# Substitutions in a nanobody directed at a bacterial MoaD/ThiS family protein

The starting design is a nanobody (VHH) that rests all three CDR loops against a helix and the neighbouring loops of its target, a bacterial MoaD/ThiS family protein. All structures and binding effects described here are model predictions, and experiments might show something different.

Target sequence: MNIAVEIAFSFKQKMDESYRNLDLPSDATVLEGLHLLADRFPVFRERVFDDTGSIRRNINALINGSNVQFREGLNTVLHAGDRLTVLPPVGGG

Starting nanobody sequence: QVQLVESGGGLVQVGGSLRLSCVVSGSTLDKYIMGWYRQAPGKRREMVADIFSGGGTNYAGSVKGRFTISRDNAKKTSYLQMNNVKPEDTGVYYCRLATYRSYWGQGTQVTVSS

The two are predicted to dock like this:
């Protein structure tokens, strides 16, 4: 299935534009999508995962504008045609 | 504590078959990617196969059609069936569990002899 990807970080400017469309197996979760992005895009891995390989605290994910924290969190299932948005930590750094 | 233990490696002849197993303790599998990676001497660790929580799979182009990843969530085990092996398949094979971080096994050696 194809997922549209939006990255609301400036580091996206260092990424090949192919990140905007992510092919995932059916029933893949947000967490699985984040891992695939990190596996394919080193800049994404560096900025979204910490030095221990863990997803950084306060990384936010939206599906079609809705924050997954109000659903199953990162274990929320994606569907064909969904728009996944990855947002930075709060605080304007 | 999450631990991953690979087994099933060894010596296999070119064109032969080998099945690797990875047993996981300290975590469930059913929500997460299980993967197999390999590292040949002097090379970087590379992805071989992934299996997603819903059963979908991805393969490196060099192994597609020859290797099959599978999982048994009840036994907390991932498998890599390696068929028609080639000399370039030689290396240490690592299993991966991708939760909020990646967990790795210690690896199992696969050596393809001609």
């Amino acid at each position: 299935m194809n997922i549209a990807v939006e990255i609301a970080f400036s580091f996206k400017q260092k990424m090949d534009e192919s990140y905007r469309n992510l092919d995932l197996p059916s029933d893949a979760t947000v967490l699985e999508g984040l891992h695939l992005l990190a596996d394919r895009f080193p800049v994404f891995r560096e900025r979204v995962f910490d030095d221990t390989g863990s997803i950084r605290r306060n990384i936010n994910a939206l599906i079609n504008g809705s924050n997954v924290q109000f659903r199953e969190g990162l274990n929320t299932v994606l569907h064909a045609g969904d728009r996944l948005t990855v947002l930075p930590p709060v605080g304007g750094g | 504590q999450v631990q991953l233990v690979e087994s099933g490696g060894g010596l296999v002849q070119v064109g032969g078959s080998l099945r690797l197993s990875c047993v996981v303790s300290g975590s469930t599998l059913d929500k997460y990617i299980m993967g197999w990676y390999r590292q040949a001497p002097g090379k970087r660790r590379e992805m071989v196969a992934d299996i997603f929580s819903g059963g979908g799979t991805n393969y490196a182009g060099s192994v597609k059609g020859r290797f099959t990843i599978s999982r048994d969530n009840a036994k907390k085990t991932s498998y890599l069936q390696m068929n028609n092996v080639k000399p370039e398949d030689t290396g240490v094979y690592y299993c991966r569990l991708a939760t909020y971080r990646s967990y790795w096994g210690q690896g199992t050696q696969v050596t393809v002899s001609s």

Numbering is sequential along each chain and follows no antibody scheme. In CDR1, Y32 lies against target L31 and I33 against target E32. In CDR2, F52 covers target L24, P25 and E32, while S53 hydrogen-bonds to E32. In CDR3, R96 forms a salt bridge with target D39 and joins A98 and T99 around target H35. Binder Y100 pairs its backbone with that of target I55, and binder R101 touches target S54. Like charges meet where binder D50 approaches target D39 and binder R96 approaches target R45.

Each candidate is built on and compared with the reference, the best design so far.

## 1. F52S/S53R

Binder F52 rests on target L24, P25 and E32, and binder S53 hydrogen-bonds to E32 through both backbone and side chain. Replacing the pair is predicted to diminish binding, so the reference stays.

The nanobody shifts: S52 touches target P25 and A28, R53 keeps only the backbone bond to E32, and binder Y32 and A98 lose their packing. Losing the ring, the hydroxyl or both probably unsettles the neighbouring loops.

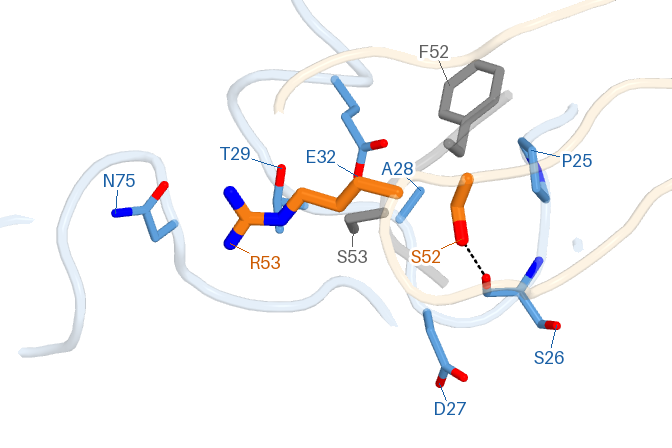
F52S/S53R near target P25, A28 and E32, with old side chains gray, new ones orange and target residues blue. The close-ups each come from a single predicted structure, whose polar contacts are dashed; the discussion ignores those that don't recur across predictions.

## 2. G54D

Binder G54 only grazes target S26 and D27. With aspartate here, the modelled interaction gets much weaker, and no reliable pose emerges. A carboxylate may be repelled by target D27, or the turn may need glycine's flexibility.

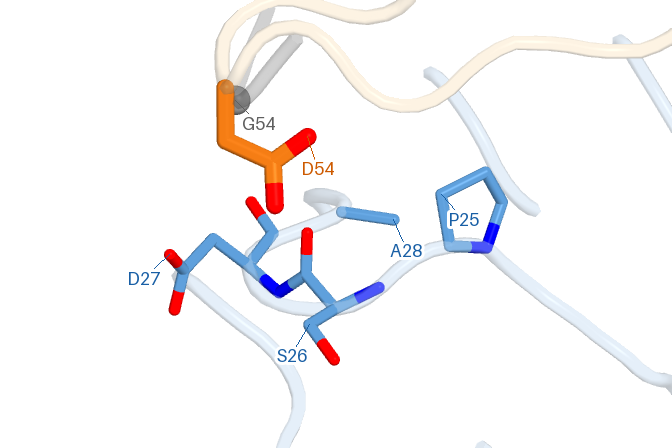
G54D, overlaid on the reference pose, beside target S26 and D27.

## 3. F52E/R96D

Binder F52 covers target L24, P25 and E32, while binder R96 bonds to target H35 and D39. Making both acidic is predicted to be severely damaging. The nanobody cannot be placed with confidence, plausibly because a packing ring and a salt bridge give way to negative charges facing an acidic helix.

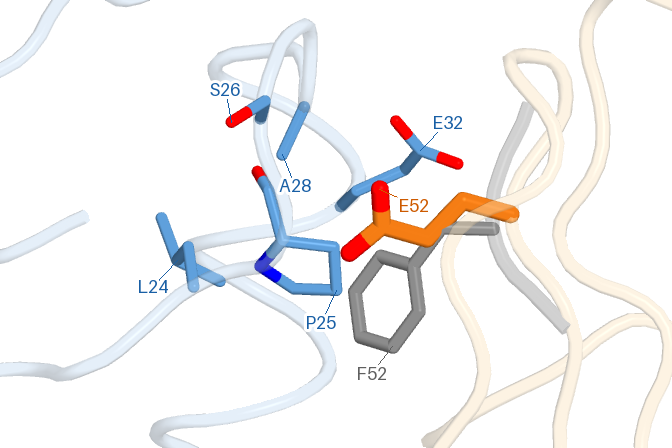
F52E, overlaid on the reference pose, with target L24, P25 and E32.

## 4. S53I/R101S

Binder S53 hydrogen-bonds to target E32, and binder R101 leans on target S54. This candidate is predicted to diminish binding sharply and has no dependable pose. Isoleucine cannot reproduce serine's side-chain hydrogen bond, although shortening residue 101 could also contribute.

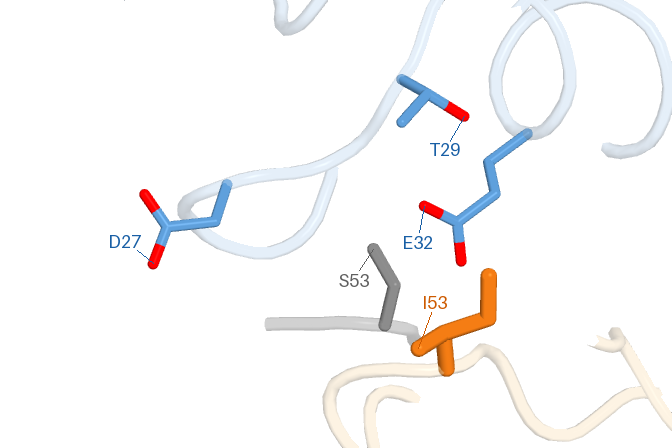
S53I beside target D27, T29 and E32.

## 5. F52M

Methionine replaces the binder ring that lies across target L24, P25 and E32. The modelled interaction becomes far weaker, and the placement is uncertain. Hydrophobicity alone seems insufficient here, perhaps because a flexible chain lacks phenylalanine's broad, rigid face.

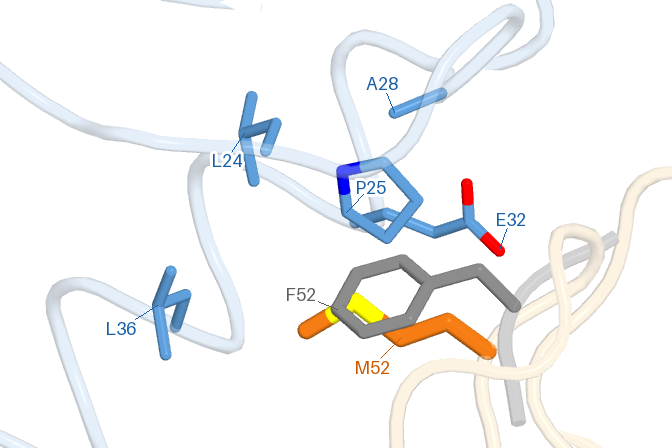
F52M among target L24, P25, E32 and L36.

## 6. G56P

Binder G56 makes only glancing contact with target P25. Proline is predicted to be highly damaging, leaving no convincing complex. So faint a contact does not explain the result, but proline's restricted backbone may distort CDR2.

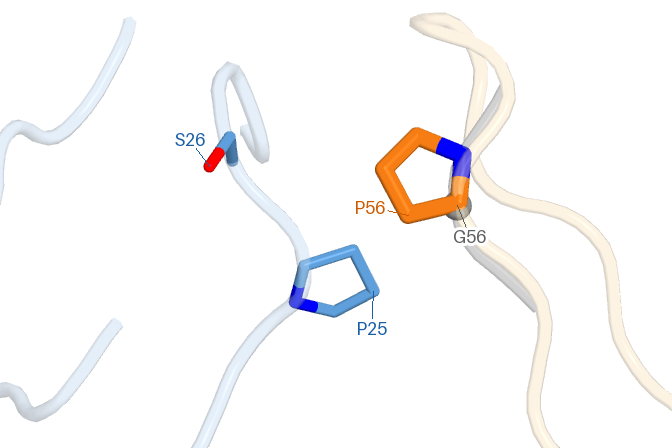
G56P, overlaid on the reference pose, near target P25 and S26.

## 7. F52L

Leucine takes the place of binder F52 over target L24, P25 and E32. Predicted binding diminishes greatly, and no trustworthy pose is found. Like methionine, leucine is nonpolar but not flat, which suggests that the shape of the ring matters.

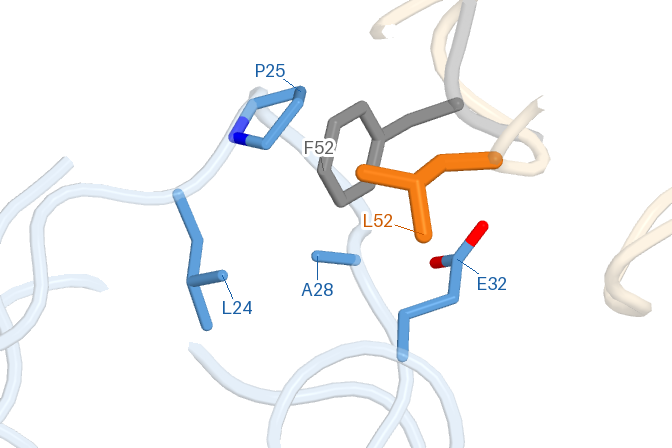
F52L with target L24, P25, A28 and E32.

## 8. Y100T/R101H

Binder Y100 pairs with the backbone of target I55 and touches L74, while binder R101 lies against target S54. Together the substitutions are predicted to boost binding, and this candidate becomes the reference.

T100 keeps the backbone pairing but gives up L74. H101 settles against target T52, G53 and S54, hydrogen-bonding to S54 and the T52 backbone, and binder S102 gains a backbone pairing with target G53. A closer fit to this loop is the likely benefit, though the two substitutions cannot be credited separately.

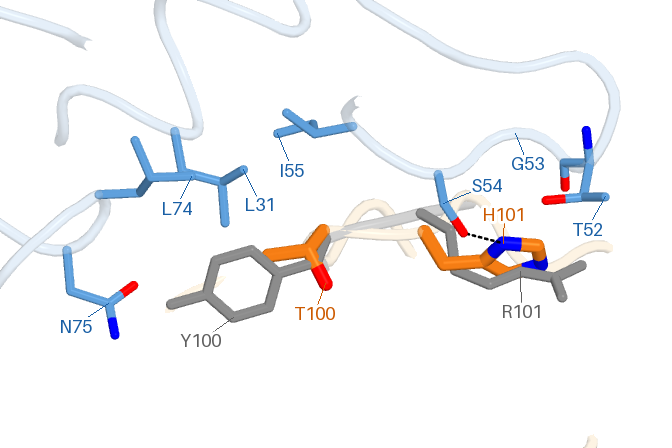
Y100T/R101H along target T52, G53, S54 and I55, with L74 nearby.

## 9. S53N/H101S

Binder S53 bonds to target E32, and binder H101 engages the target loop from T52 to S54. The modelled interaction gets much weaker, with no well-defined pose. Asparagine may fit poorly beside E32, and serine is probably too short to replace histidine's contacts.

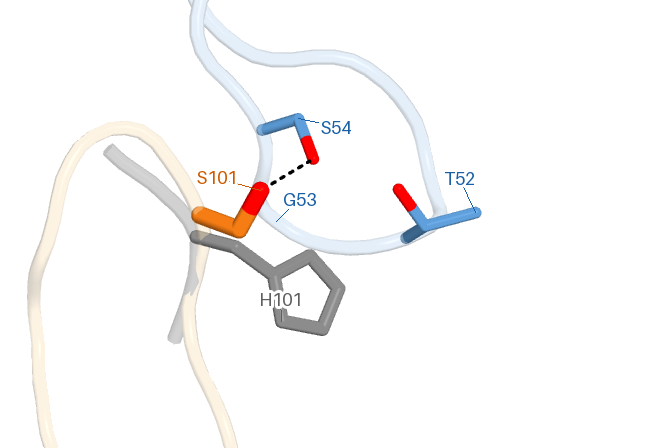
H101S facing target T52, G53 and S54.

## 10. I33P

Binder I33 sits against target E32. Proline here is predicted to diminish binding severely, and the nanobody's position becomes unreliable. Proline removes a backbone NH and constrains the chain, which could disturb the end of CDR1.

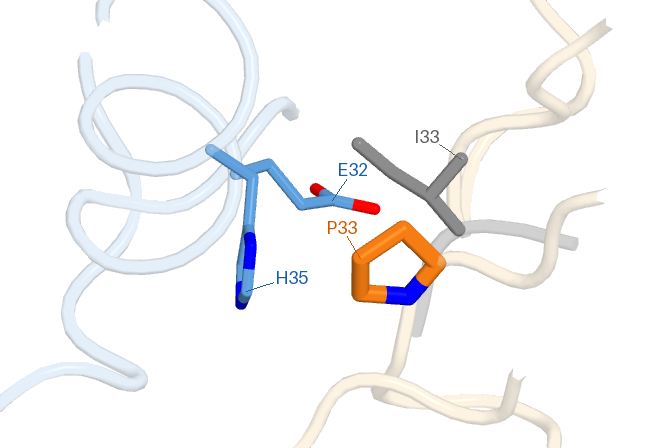
I33P next to target E32 and H35.

## 11. H101M

Binder H101 lies along target T52, G53 and S54, with hydrogen bonds to T52 and S54. Methionine is predicted to be very damaging.

M101 merely brushes S54, and a new contact between binder F52 and target L36 does not compensate. This single substitution isolates position 101 and suggests that the target loop favors a compact ring able to form hydrogen bonds.

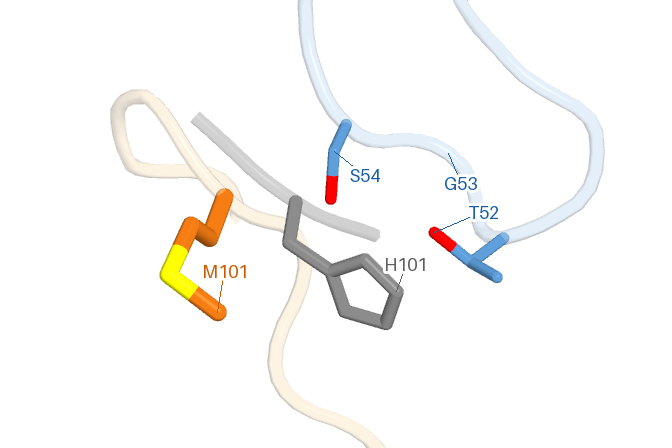
H101M beside target T52, G53 and S54.

## 12. S102T

Binder S102 pairs its backbone with that of target G53. With threonine, the modelled interaction gets stronger, and the substitution is carried forward.

T102 retains the pairing, adds a side-chain hydrogen bond to the G53 backbone and nestles against that residue. Its branched side chain may hold the hydroxyl in a useful orientation. This apparently outweighs the losses: binder R96 no longer bonds to target H35, and binder H101 gives up its bond to target T52 and its packing on G53.

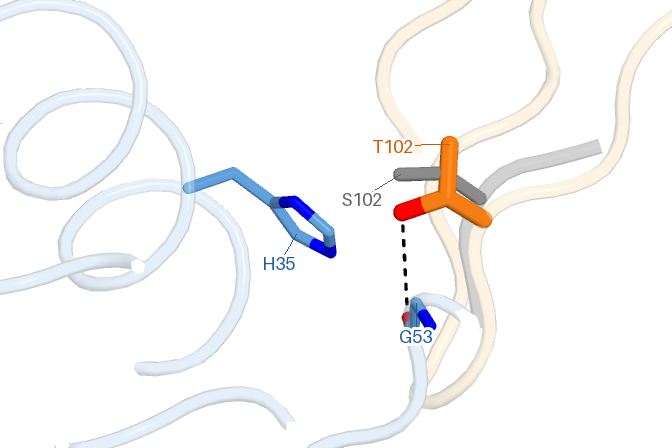
S102T with target H35 and G53.

## 13. R96E/H101Q

Binder R96 forms a salt bridge with target D39 near R45, while binder H101 touches target T52 and bonds to S54. The pair of substitutions is predicted to diminish binding greatly, and no credible pose results. Glutamate probably repels D39, whatever it might gain from R45, and losing histidine may add to the cost.

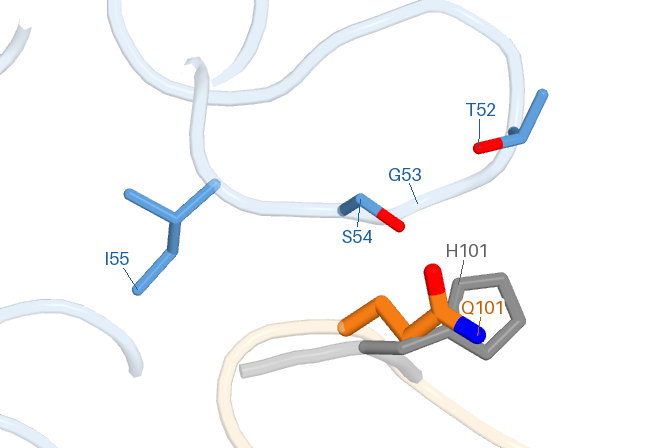
H101Q, overlaid on the reference pose, near target T52, G53 and S54.

## 14. S53R

Binder S53 holds target E32 through its backbone and hydroxyl. Arginine is predicted to be strongly damaging.

R53 keeps the backbone bond, forms a salt bridge with E32 and bonds to the backbone of target D27. Binder I33 gains contact with target H35, while binder Y32 leaves target L31. These contacts do not readily explain so large a penalty. Y32 also lost its contact in candidate 1, so arginine's bulk may displace CDR1.

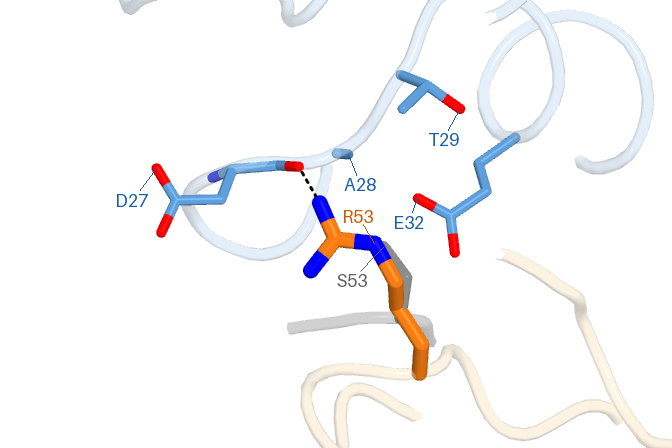
S53R among target D27, A28, T29 and E32.

## 15. Y32F/H101R

Binder Y32 rests on target L31, and binder H101 contacts target T52 and S54. The modelled interaction is far weaker after these substitutions.

F32 still meets L31, whereas R101 lies against target G53 and S54 without a hydrogen bond. Loss of that bond is a plausible cause, consistent with H101M, but a role for the tyrosine hydroxyl cannot be excluded.

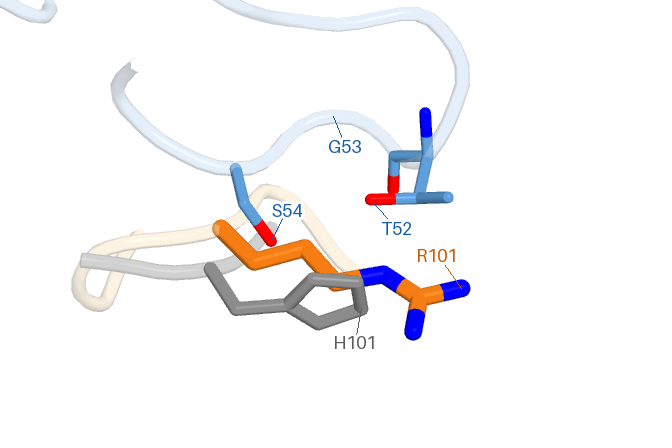
H101R alongside target T52, G53 and S54.

## 16. D50I/G56N

Binder D50 sits near the like charge of target D39, and binder G56 scarcely reaches target P25. This combination is predicted to diminish binding markedly.

I50 makes no consistent target contact, N56 leans on P25, and binder K31 gains contact with target T29. The contacts do not account for the outcome, since an apparent repulsion is gone. Either original residue may help maintain the shape of CDR2.

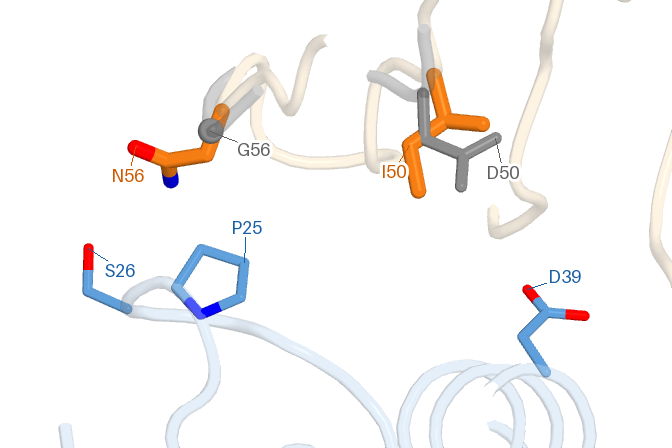
D50I/G56N with target P25, S26 and D39.

## 17. F52Y/S53K

Binder F52 spans target L24, P25 and E32, and binder S53 bonds to E32. The substitutions are predicted to be severely damaging, with no secure placement of the nanobody. Tyrosine's added hydroxyl or lysine's length may crowd the site, even though the ring is retained and the charge complements E32.

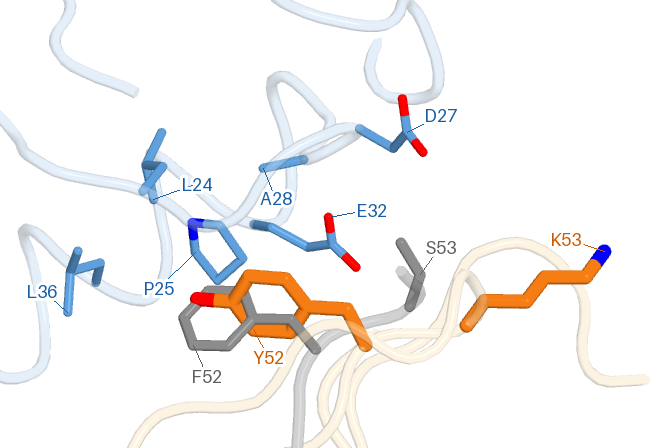
F52Y/S53K near target L24, P25, D27 and E32.

## 18. I33L/T100P

Binder I33 touches target E32, and binder T100 pairs with the backbone of target I55. The substitutions are predicted to be advantageous, and both enter the reference.

L33 makes a backbone hydrogen bond to E32 in place of the earlier packing. P100 preserves the I55 pairing, presumably through its carbonyl, and lies against target L31. Binder A98 also gains a backbone bond to target H35. Proline may stiffen CDR3 in a suitable shape, although either substitution could supply the benefit.

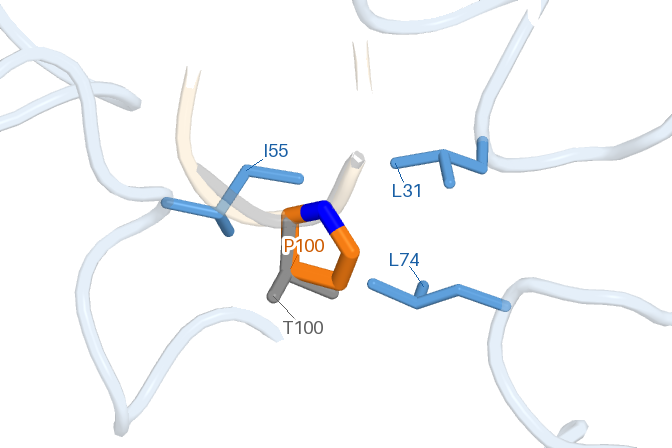
T100P beside target L31, I55 and L74.

## 19. L33R/P100T

Binder L33 bonds through its backbone to target E32, while binder P100 meets target L31 and I55. The modelled interaction gets weaker, and the reference is kept.

R33 touches E32 and forms a salt bridge with target D39, and T100 still pairs with I55. However, the backbone bonds from binder residues 33 and 98 disappear, as does proline's contact with L31. The new salt bridge seems insufficient to offset these losses.

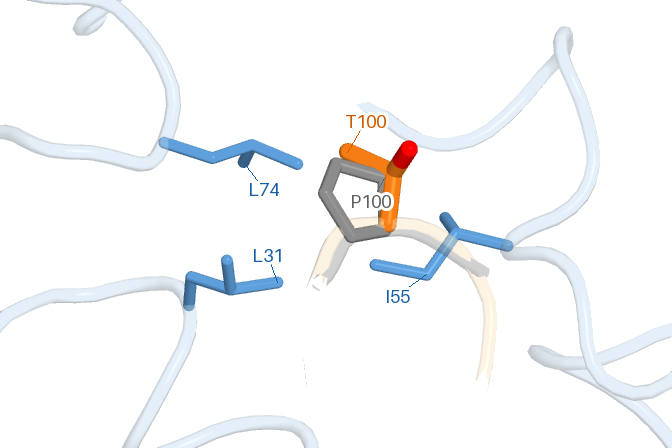
P100T with target L31, I55 and L74.

## The final design and what the target favors

Candidate 18 is the best design overall, differing from the start by I33L/Y100P/R101H/S102T. Its modelled interaction is far stronger than that of the starting design, and its interface is predicted with confidence.

Final nanobody sequence: QVQLVESGGGLVQVGGSLRLSCVVSGSTLDKYLMGWYRQAPGKRREMVADIFSGGGTNYAGSVKGRFTISRDNAKKTSYLQMNNVKPEDTGVYYCRLATPHTYWGQGTQVTVSS

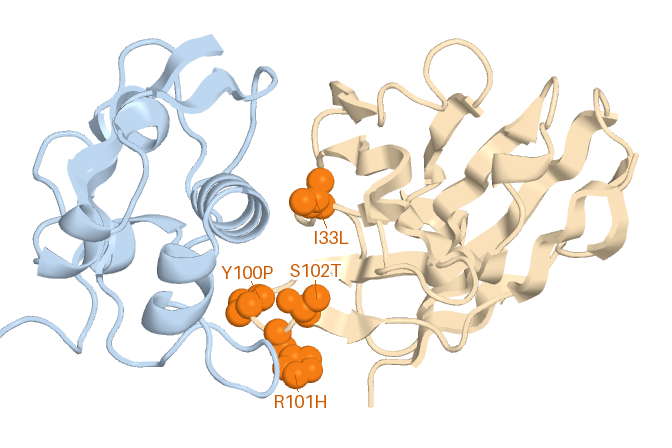
The final complex, with the target pale blue, the binder pale orange and side chains that differ from the start as orange spheres.

The predictions favor a binder that holds both the acidic target helix and the target loop from T52 to I55. At the helix, they favor phenylalanine at binder position 52, covering target L24, P25 and E32, and a small hydroxyl side chain at 53 to bond with E32. The best design also keeps aromatic Y32 on target L31 and positive R96 opposite target D39, though neither was varied alone. Backbone bonds from binder L33, A98 and T99 complete this side.

Along the target loop, the predictions favor compact side chains that accompany backbone pairing: histidine at binder position 101 to bond with target S54, and threonine at 102 to engage target G53. Proline at 100, favored together with leucine at 33, adds nonpolar contact with target L31.

The predictions argue against nonaromatic replacements for binder F52, larger residues at 53, proline at 33 and replacing the glycines at 54 and 56. Acidic residues at 96 and removal of binder D50 also fare poorly, though only paired substitutions test them. Extra salt bridges to target E32 or D39 come with weaker predicted binding, which suggests that close fit and backbone hydrogen bonds matter more here than added positive charge.